User: A proline on the target's surface offers its backbone to a tyrosine on a small binder, and that tyrosine also hydrogen-bonds to an asparagine and a histidine nearby. The target is a PemK-like protein from Bacillales, and the binder is an 85-residue minibinder.
Target: MEFFKRGYVAKAHIPESIHTSTTPKPGFFLFGVHYVIVLHDHDAADIKKDMALVLPITSAKAEVEKAQKEGRSILPSYIPINKSDHEFLDRDSYVSTAQMMPINRKWLDQYVGQINPAHMSLIDIQVINNLGLMEMAIQMGQALYQDQLEQMSRQVAAAVESSNDE
Starting binder: DDDDFDDDDLGFIEFFLKFFADFFSSFGLPSGSGSSFSDPYREILRHLFKEAFKIFKKRFPDFEELDKKFEDLARKFFGDDDFLR

Predicted structure:
């Protein structure tokens, strides 16, 4: 798959990691056939051309069962996505935001759809939270808010000055 | 800048709460019933709002109405009387 945009969903064929018989496989890498969300455009300048950063879509069966047994909510890193808004799904599913993976771009086989904007925003906020970046994101938002207030004040001041030309 | 007073901080807090209110609404909150169909997003959105509150509390420790503003929104969208805990 050579063309993709952030939020596209593709079918990926992830080869099984080769492990020696004496070492455990990497515990949280996925292998096999999965739907994945790509997190950047195919032409993103800072990403190697043969790589894609993705989030897996999963049934989250093990986590759903564990949360039910423990009498708790599912971990917030599993973002629900509903089939009614995402017709490429077989059923209501989850995005595993904690399992961000660099994969070989050639493992992306087929475009199947895209995540709708509201769900993509929810995924983004949870990724920011997973990475411990919520405070930095809020600080940047505050700085931008204050900058916009200053720009509006300058535009008002400039308009008042031009109305006084005579 | 040199104008770190409550008016600019209040404006930002209200802007942020407006964003979250609209965001909650885009997922169909508040939900009127205990329907499991309508609630898969409720706990995640509540969780993210609670994480945001912790950061606001740290950044605006002297803003006396911060707790109330966050509690009022949480009560409106989640029915949550113990949001701060």
């Amino acid at each position: 798959m050579e063309f993709f945009k952030r939020g596209y969903v593709a079918k990926a064929h992830i080869p099984e990691s080769i492990h020696t018989s004496t070492t455990p496989k990497p515990g949280f890498f996925l292998f096999g056939v999965h739907y994945v969300i790509v997190l950047h455009d195919h032409d993103a300048a800072d990403i190697k051309k043969d790589m894609a950063l993705v989030l897996p879509i999963t049934s989250a069966k093990a986590e759903v069962e564990k949360a039910q047994k423990e009498g708790r909510s599912i971990l917030p890193s599993y973002i629900p996505i509903n089939k009614s808004d995402h017709e490429f799904l077989d059923r209501d599913s989850y995005v595993s935001t904690a399992q961000m993976m660099p994969i070989n771009r050639k493992w992306l086989d087929q475009y199947v759809g895209q995540i709708n904007p509201a769900h993509m925003s929810l995924i983004d906020i949870q990724v920011i939270n997973n990475l411990g970046l919520m405070e930095m994101a809020i600080q940047m938002g505050q700085a931008l808010y204050q900058d916009q207030l200053e720009q509006m004040s300058r535009q008002v001041a400039a308009a008042v000055e031009s109305s006084n030309d005579e | 800048d040199d104008d770190d007073f409550d008016d600019d901080d209040l404006g930002f807090i209200e802007f942020f709460l407006k964003f979250f209110a609209d965001f909650f609404s885009s997922f169909g909150l508040p939900s009127g019933s205990g329907s499991s169909f309508s609630d898969p997003y409720r706990e995640i959105l509540r969780h993210l709002f609670k994480e945001a509150f912790k950061i606001f509390k740290k950044r605006f420790p002297d803003f006396e109405e911060l707790d109330k503003k966050f509690e009022d929104l949480a009560r409106k969208f989640f029915g949550d009387d113990d949001f701060l805990r």
What surrounds that tyrosine?

Model: It is the binder's Tyr41, on helix 2, and its partners are the target's Pro80, Asn82 and His119. Helix 2 also sets Ile44 on the target's Ile79 and Pro80, Leu48 on Ile125, Gln126 and Asn129, and Lys58 in a salt bridge with Glu135. Helix 1 lines up Phe12, Phe15, Phe16, Phe23 and Phe27 along the target's helices. Nobody has made or tested any of these binders; structures and binding effects alike are computed. Each candidate is compared with the best design so far, the reference.

User: The first candidate is p.Asp1Glu + p.Asp8Gly + p.Ile44Met. Residue 1 is in a loop, 8 starts helix 1, and 44 faces the target from helix 2. What happens?

Model: Computed binding goes down, so the reference stays. Ile44 rests on the target's Ile79 and Pro80; Met44 keeps Ile79 but trades Pro80 for Pro76 and Leu122. Residue 1 touches nothing in either version, and residue 8 only grazes Tyr145. Leu48 also loses Asn129, while Asp9 gains a hydrogen bond to Gln142. A flexible methionine may hold this greasy patch less firmly than a compact isoleucine, but the three swaps are not separated.

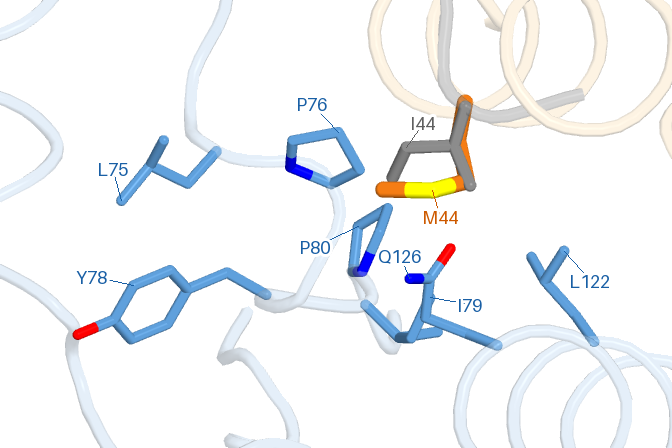
Close-up of p.Ile44Met, old side chain gray and new one orange, with target residues including Pro76, Ile79, Pro80 and Leu122 in blue. Dashes in these pictures mark polar contacts in a single prediction; a bond that most other predictions lack is treated as absent in the text.

User: Next, p.Phe27Tyr + p.His47Tyr puts a tyrosine on each helix. Does the target accept them?

Model: The pair is predicted to be very harmful, and the reference is unchanged. In it, Phe27 packs against the target's Ala118, His119 and Leu122, and His47 against Pro76. The model places neither tyrosine reliably, so there are no new contacts to compare. One inference is that a polar hydroxyl sits poorly where Phe27 is buried, though His47 changes at the same time.

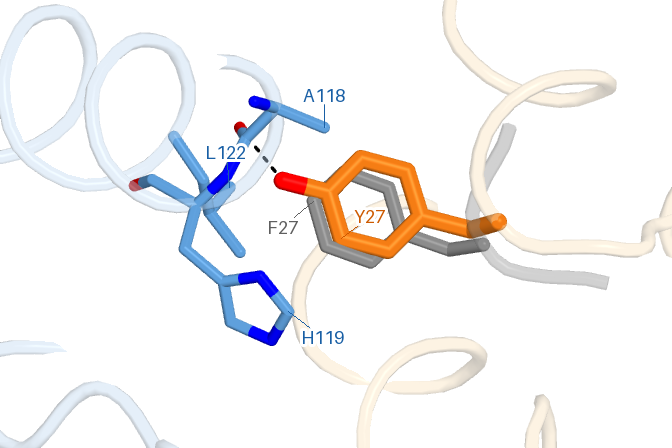
Close-up of p.Phe27Tyr beside the target's Ala118, His119 and Leu122.

User: What about p.Tyr41Trp + p.Ile44Met + p.Leu48His, three swaps along the face of helix 2?

Model: Computed binding goes down sharply, and none of the three is kept. Tyr41 has its hydrogen bonds to Pro80's backbone, Asn82 and His119 to lose, and Leu48 its packing on Ile125, Gln126 and Asn129. The new side chains have no trustworthy position. Tryptophan has no hydroxyl to replace tyrosine's, and histidine is more polar than leucine; either could plausibly hurt, but the candidate cannot say which does.

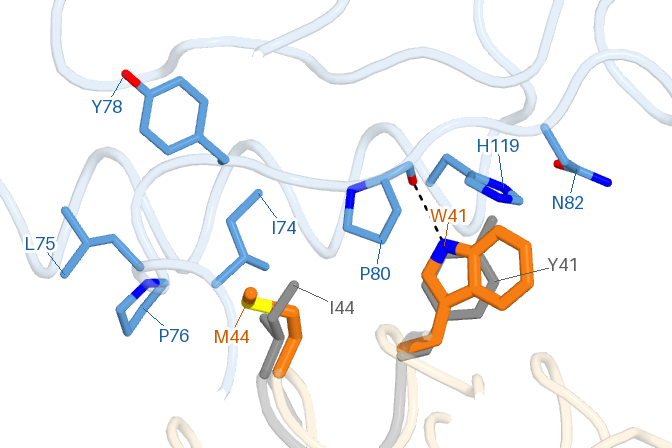
Close-up of p.Tyr41Trp and p.Ile44Met, with target residues including Pro76, Pro80, Asn82 and His119.

User: Then p.Ile44Trp + p.Ala52Trp, two large aromatics on helix 2. Is there room?

Model: Apparently not: the pair is predicted to be very harmful, and the reference holds. Ile44 fits against the target's Ile79 and Pro80, while Ala52 makes only light contact with Met134 and Ile138. Neither tryptophan gets a confident placement. Bulk is the likely problem, by inference, since both swaps add a lot of it to a face already close to the target.

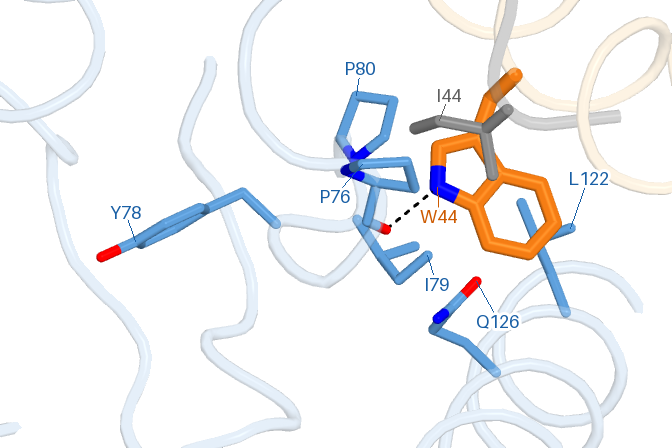
Close-up of p.Ile44Trp, with target residues including Pro76, Ile79, Pro80 and Leu122.

User: On helix 1, p.Phe12Ile + p.Phe15Val replaces two aromatics with smaller aliphatics. How does that fare?

Model: Computed binding goes down by a large margin, so both phenylalanines remain. Phe12 covers the target's Ile138, Gly141, Gln142 and Tyr145, and Phe15 also lies on Tyr145. The model is unsure where the replacements go. They are still hydrophobic, so the loss may come from reduced size and aromatic surface beside Tyr145.

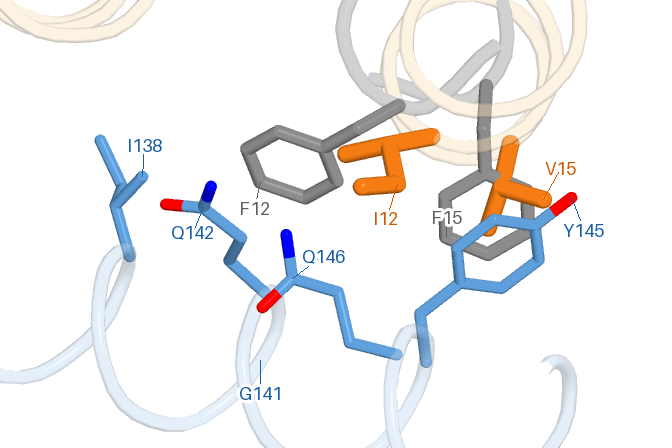
Close-up of p.Phe12Ile and p.Phe15Val, with the target's Ile138, Gly141, Gln142, Tyr145 and Gln146.

User: Now p.Gly11Ser + p.Leu48Phe: a small polar group on helix 1 and a larger hydrophobic one on helix 2.

Model: That is predicted to be very harmful, and the reference does not move. Yet the contacts look respectable. Ser11 hydrogen-bonds to the target's Tyr145, which Gly11 only brushes. Phe48 keeps Ile125 and Gln126, gives up Asn129 and reaches Leu122, which Ile44 now touches too. These contacts do not explain so large a drop, and the two swaps are not tested apart.

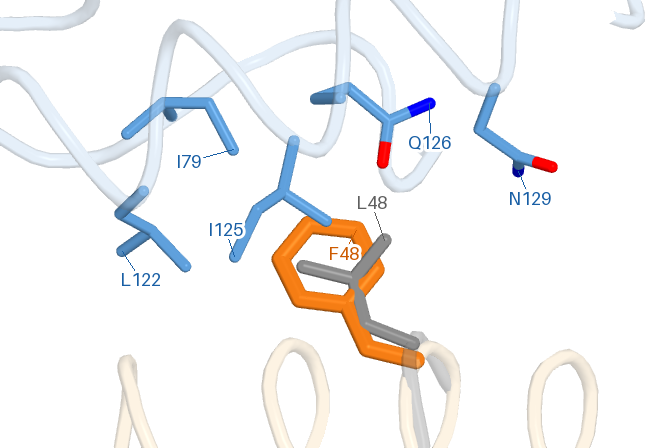
Close-up of p.Leu48Phe, with the target's Ile79, Leu122, Ile125, Gln126 and Asn129.

User: Next comes p.Phe23Val + p.Glu51Lys. One trims a helix 1 aromatic, the other reverses a charge on helix 2.

Model: Computed binding goes up, and Val23 and Lys51 both enter the reference. Phe23 packs on the target's Ser121, Leu122 and Ile125, whereas Val23 has no steady contact there. Glu51 hardly reaches Asn129; Lys51 packs on it, and Leu45 gains Leu122. The long lysine may help by covering Asn129, but the contacts explain the gain only in part, and neither swap can claim it alone.

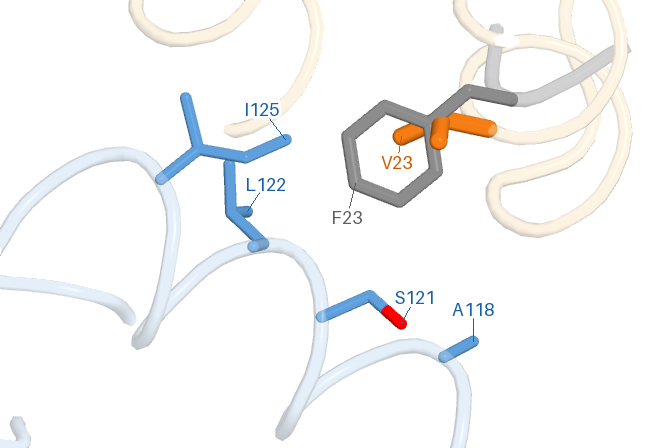
Close-up of p.Phe23Val, with the target's Ala118, Ser121, Leu122 and Ile125.

User: From that new reference, p.Phe19Trp + p.Phe27Ile + p.Lys58Glu changes two helix 1 aromatics and the lysine paired with the target's Glu135. What does the model say?

Model: It predicts a very harmful combination, and all three swaps are dropped. Phe19 packs on the target's Ile125, Phe27 on Ala118, His119 and Leu122, and Lys58 forms its salt bridge with Glu135. No replacement is placed with confidence. The clearest suspect is charge: Glu58 would bring a negative group toward another negative one. The other two swaps may contribute as well.

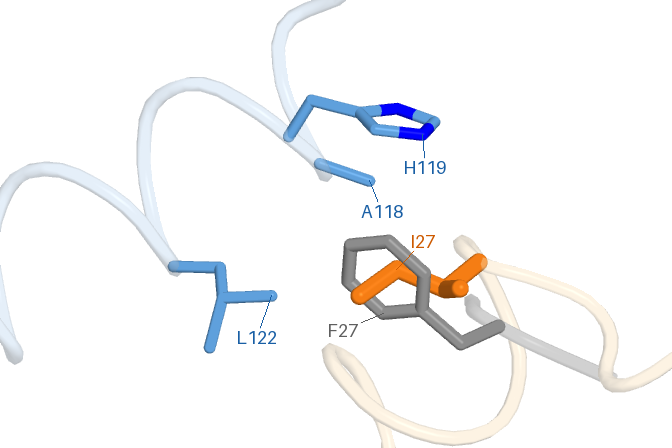
Close-up of p.Phe27Ile beside the target's Ala118, His119 and Leu122.

User: The next candidate is p.Val23Leu + p.Ser25Lys + p.Pro40Glu, with residues 23 and 25 on helix 1 and 40 on helix 2. Better or worse?

Model: Computed binding goes up again, and the reference now carries Leu23, Lys25 and Glu40 alongside Lys51. Pro40 packs on the target's Pro80; Glu40 instead packs on and hydrogen-bonds to Tyr94. Nearby, Ser36 gains a hydrogen bond to Asp92, and Phe37 packs on Pro80 and Ile81, though Tyr41 loses Leu122. Leu23 only lightly touches Ala118, Ser121 and Ile125, and Lys25 touches nothing. A polar partner for Tyr94 is a reasonable explanation, but not an isolated one.

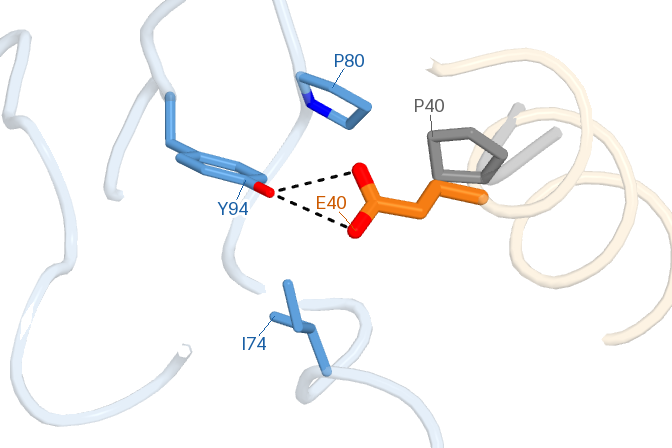
Close-up of p.Pro40Glu, with the target's Ile74, Pro80 and Tyr94.

User: What of p.Ser31Thr + p.His47Asn, one swap in a loop and one at the edge of helix 2?

Model: The pair is predicted to be harmless, with computed binding about level, so the reference stays as it is. His47 packs on the target's Pro76, and Asn47 lets go of it. Ile44 loses Leu122, and residue 31 has no steady contact before or after. The Pro76 contact at this edge may simply be worth little.

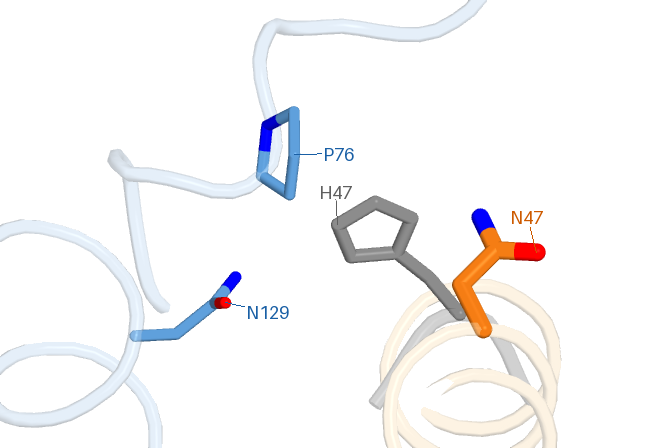
Close-up of p.His47Asn, with the target's Pro76 and Asn129.

User: Tryptophan returns at 44 in p.Ile44Trp + p.Lys51Thr, which also shortens the side chain facing Asn129. Does the new setting change matters?

Model: Computed binding still goes down, and the reference keeps Ile44 and Lys51. This time Trp44 is placed, and it looks busy: it hydrogen-bonds to the target's Gln126 and the backbone of Pro76, and packs on Pro76, Ile79, Leu122, Ile125 and Gln126. It gives up Pro80, however. Thr51 loses Lys51's hydrogen bond to Asn129 and barely meets that residue. Extra contacts evidently do not guarantee a better prediction; the bulk at 44 and the shorter reach at 51 could each cost something.

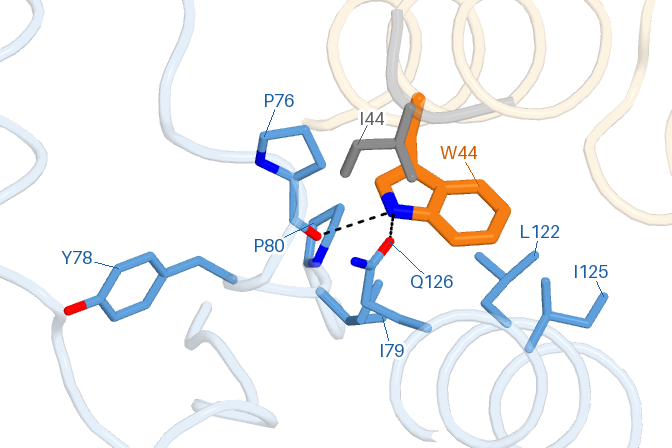
Close-up of p.Ile44Trp, with target residues including Pro76, Pro80, Leu122, Ile125 and Gln126.

User: And p.Leu23Phe + p.Phe27Tyr, both on helix 1?

Model: Predicted to be very harmful, so Leu23 and Phe27 stay. Phe23 packs on the target's Ser121, Leu122 and Ile125, more than Leu23 manages. Tyr27 hydrogen-bonds to the backbone of Ala118 and His119 and still packs on Ala118 and Leu122. Elsewhere, Phe19 loses Ile125, Tyr41 loses its hydrogen bond to Asn82, and Leu45 loses Leu122. Those losses may outweigh the local gains, though the contacts do not settle it.

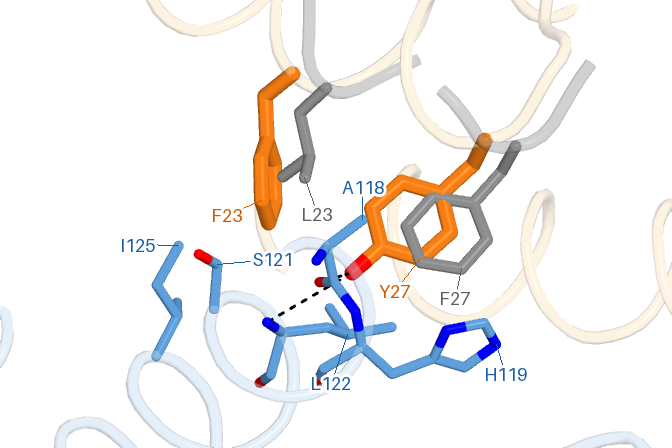
Close-up of p.Leu23Phe and p.Phe27Tyr, with the target's Ala118, His119, Ser121, Leu122 and Ile125.

User: Next, p.Ser38Ala + p.Asp82Ser, at the start of helix 2 and in the loop near the binder's end.

Model: Computed binding barely changes, and the reference is kept. Neither position has a steady target contact before or after, which fits a harmless result. The one difference is that Glu40 also packs on the target's Pro80.

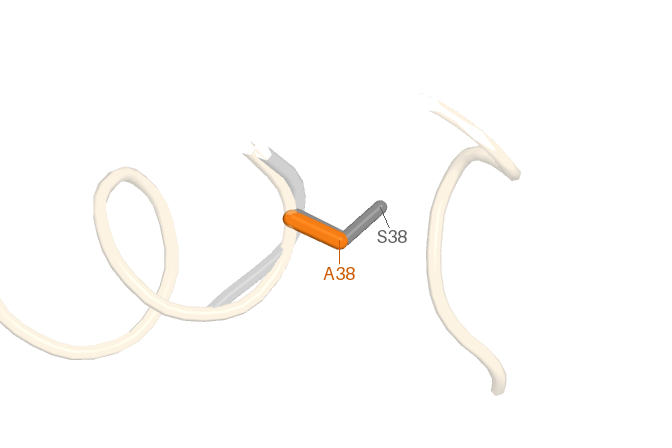
Close-up of p.Ser38Ala, where no target residue is near enough to be drawn.

User: Then p.Ser26Ala + p.Arg59Ile + p.Phe63Leu. Arg59 hydrogen-bonds to the target's Gln142, so is that bond important?

Model: The prediction gives it little weight: the trio is harmless, and the reference stands. Arg59 also packs on Gln139; Ile59 keeps that contact and adds Ile138 but loses the hydrogen bond. Greasy packing may compensate for the lost polar contact. Residue 26 brushes Ala118 either way, and residue 63 touches nothing.

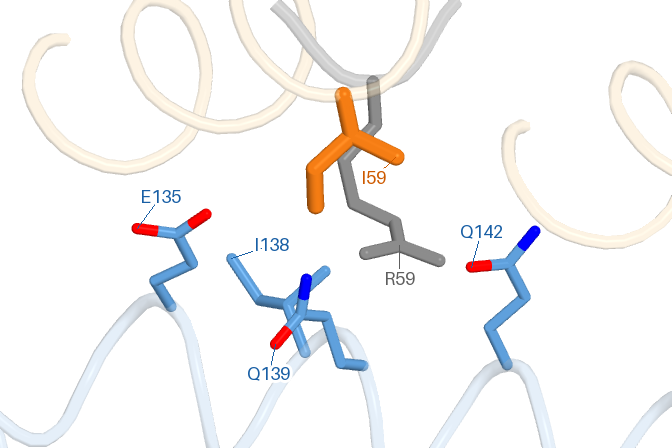
Close-up of p.Arg59Ile, with the target's Glu135, Ile138, Gln139 and Gln142.

User: Now p.Asp8Arg + p.Arg75Lys + p.Arg85Asp, where residue 8 reverses its charge near the end of the target's last helix.

Model: No real change in computed binding, so these swaps are not carried forward. Asp8 packs on the target's Leu149; Arg8 forms a salt bridge with Glu150 instead, and Asp9 gains a hydrogen bond to Gln142. Residues 75 and 85 have no steady contact. The new attraction may only balance what is lost at Leu149.

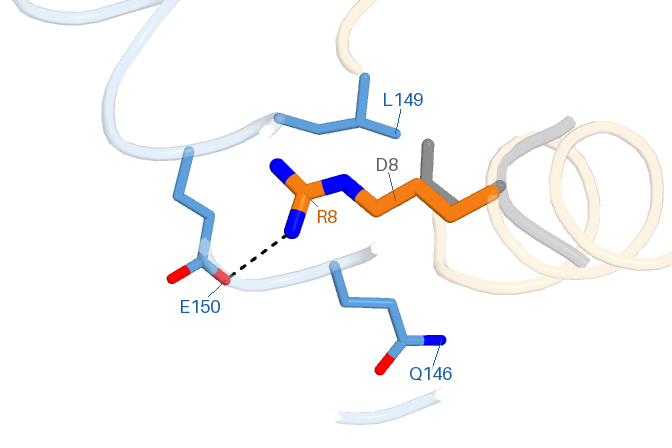
Close-up of p.Asp8Arg, with the target's Gln146, Leu149 and Glu150.

User: Which design comes out on top?

Model: That was the last candidate, and the best is the reference with Leu23, Lys25, Glu40 and Lys51. It is predicted to bind far better than the starting design.
Final binder: DDDDFDDDDLGFIEFFLKFFADLFKSFGLPSGSGSSFSDEYREILRHLFKKAFKIFKKRFPDFEELDKKFEDLARKFFGDDDFLR

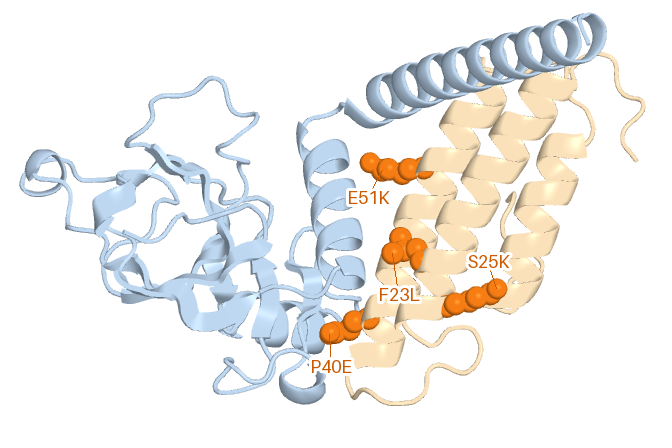
The whole final complex, target pale blue and binder pale orange, with the side chains that differ from the start shown as orange spheres.

User: So what does this target want from a binder?

Model: The predictions favor a greasy core with polar contacts around it. On helix 1, keep phenylalanine at 12 and 15 for the target's Tyr145 region, and at 27 for Ala118, His119 and Leu122. Every candidate that alters 27, to tyrosine or isoleucine, falls sharply, though always with other swaps. Position 23 seems to suit a modest aliphatic: valine and leucine each arrive in a candidate that improves, while phenylalanine returns in one that drops.

On helix 2, keep Tyr41 for its hydrogen bonds, a compact isoleucine at 44 and leucine at 48. Methionine or tryptophan at 44, and histidine or phenylalanine at 48, appear only in candidates that lose. Glutamate at 40 suits Tyr94, lysine at 51 suits Asn129, and a positive charge at 58 suits Glu135. Avoid adding bulk at 44 or a negative charge at 58. Positions 38 and 59 look more forgiving, as does 47 toward asparagine. Because every candidate combines swaps, these are leanings, not isolated effects.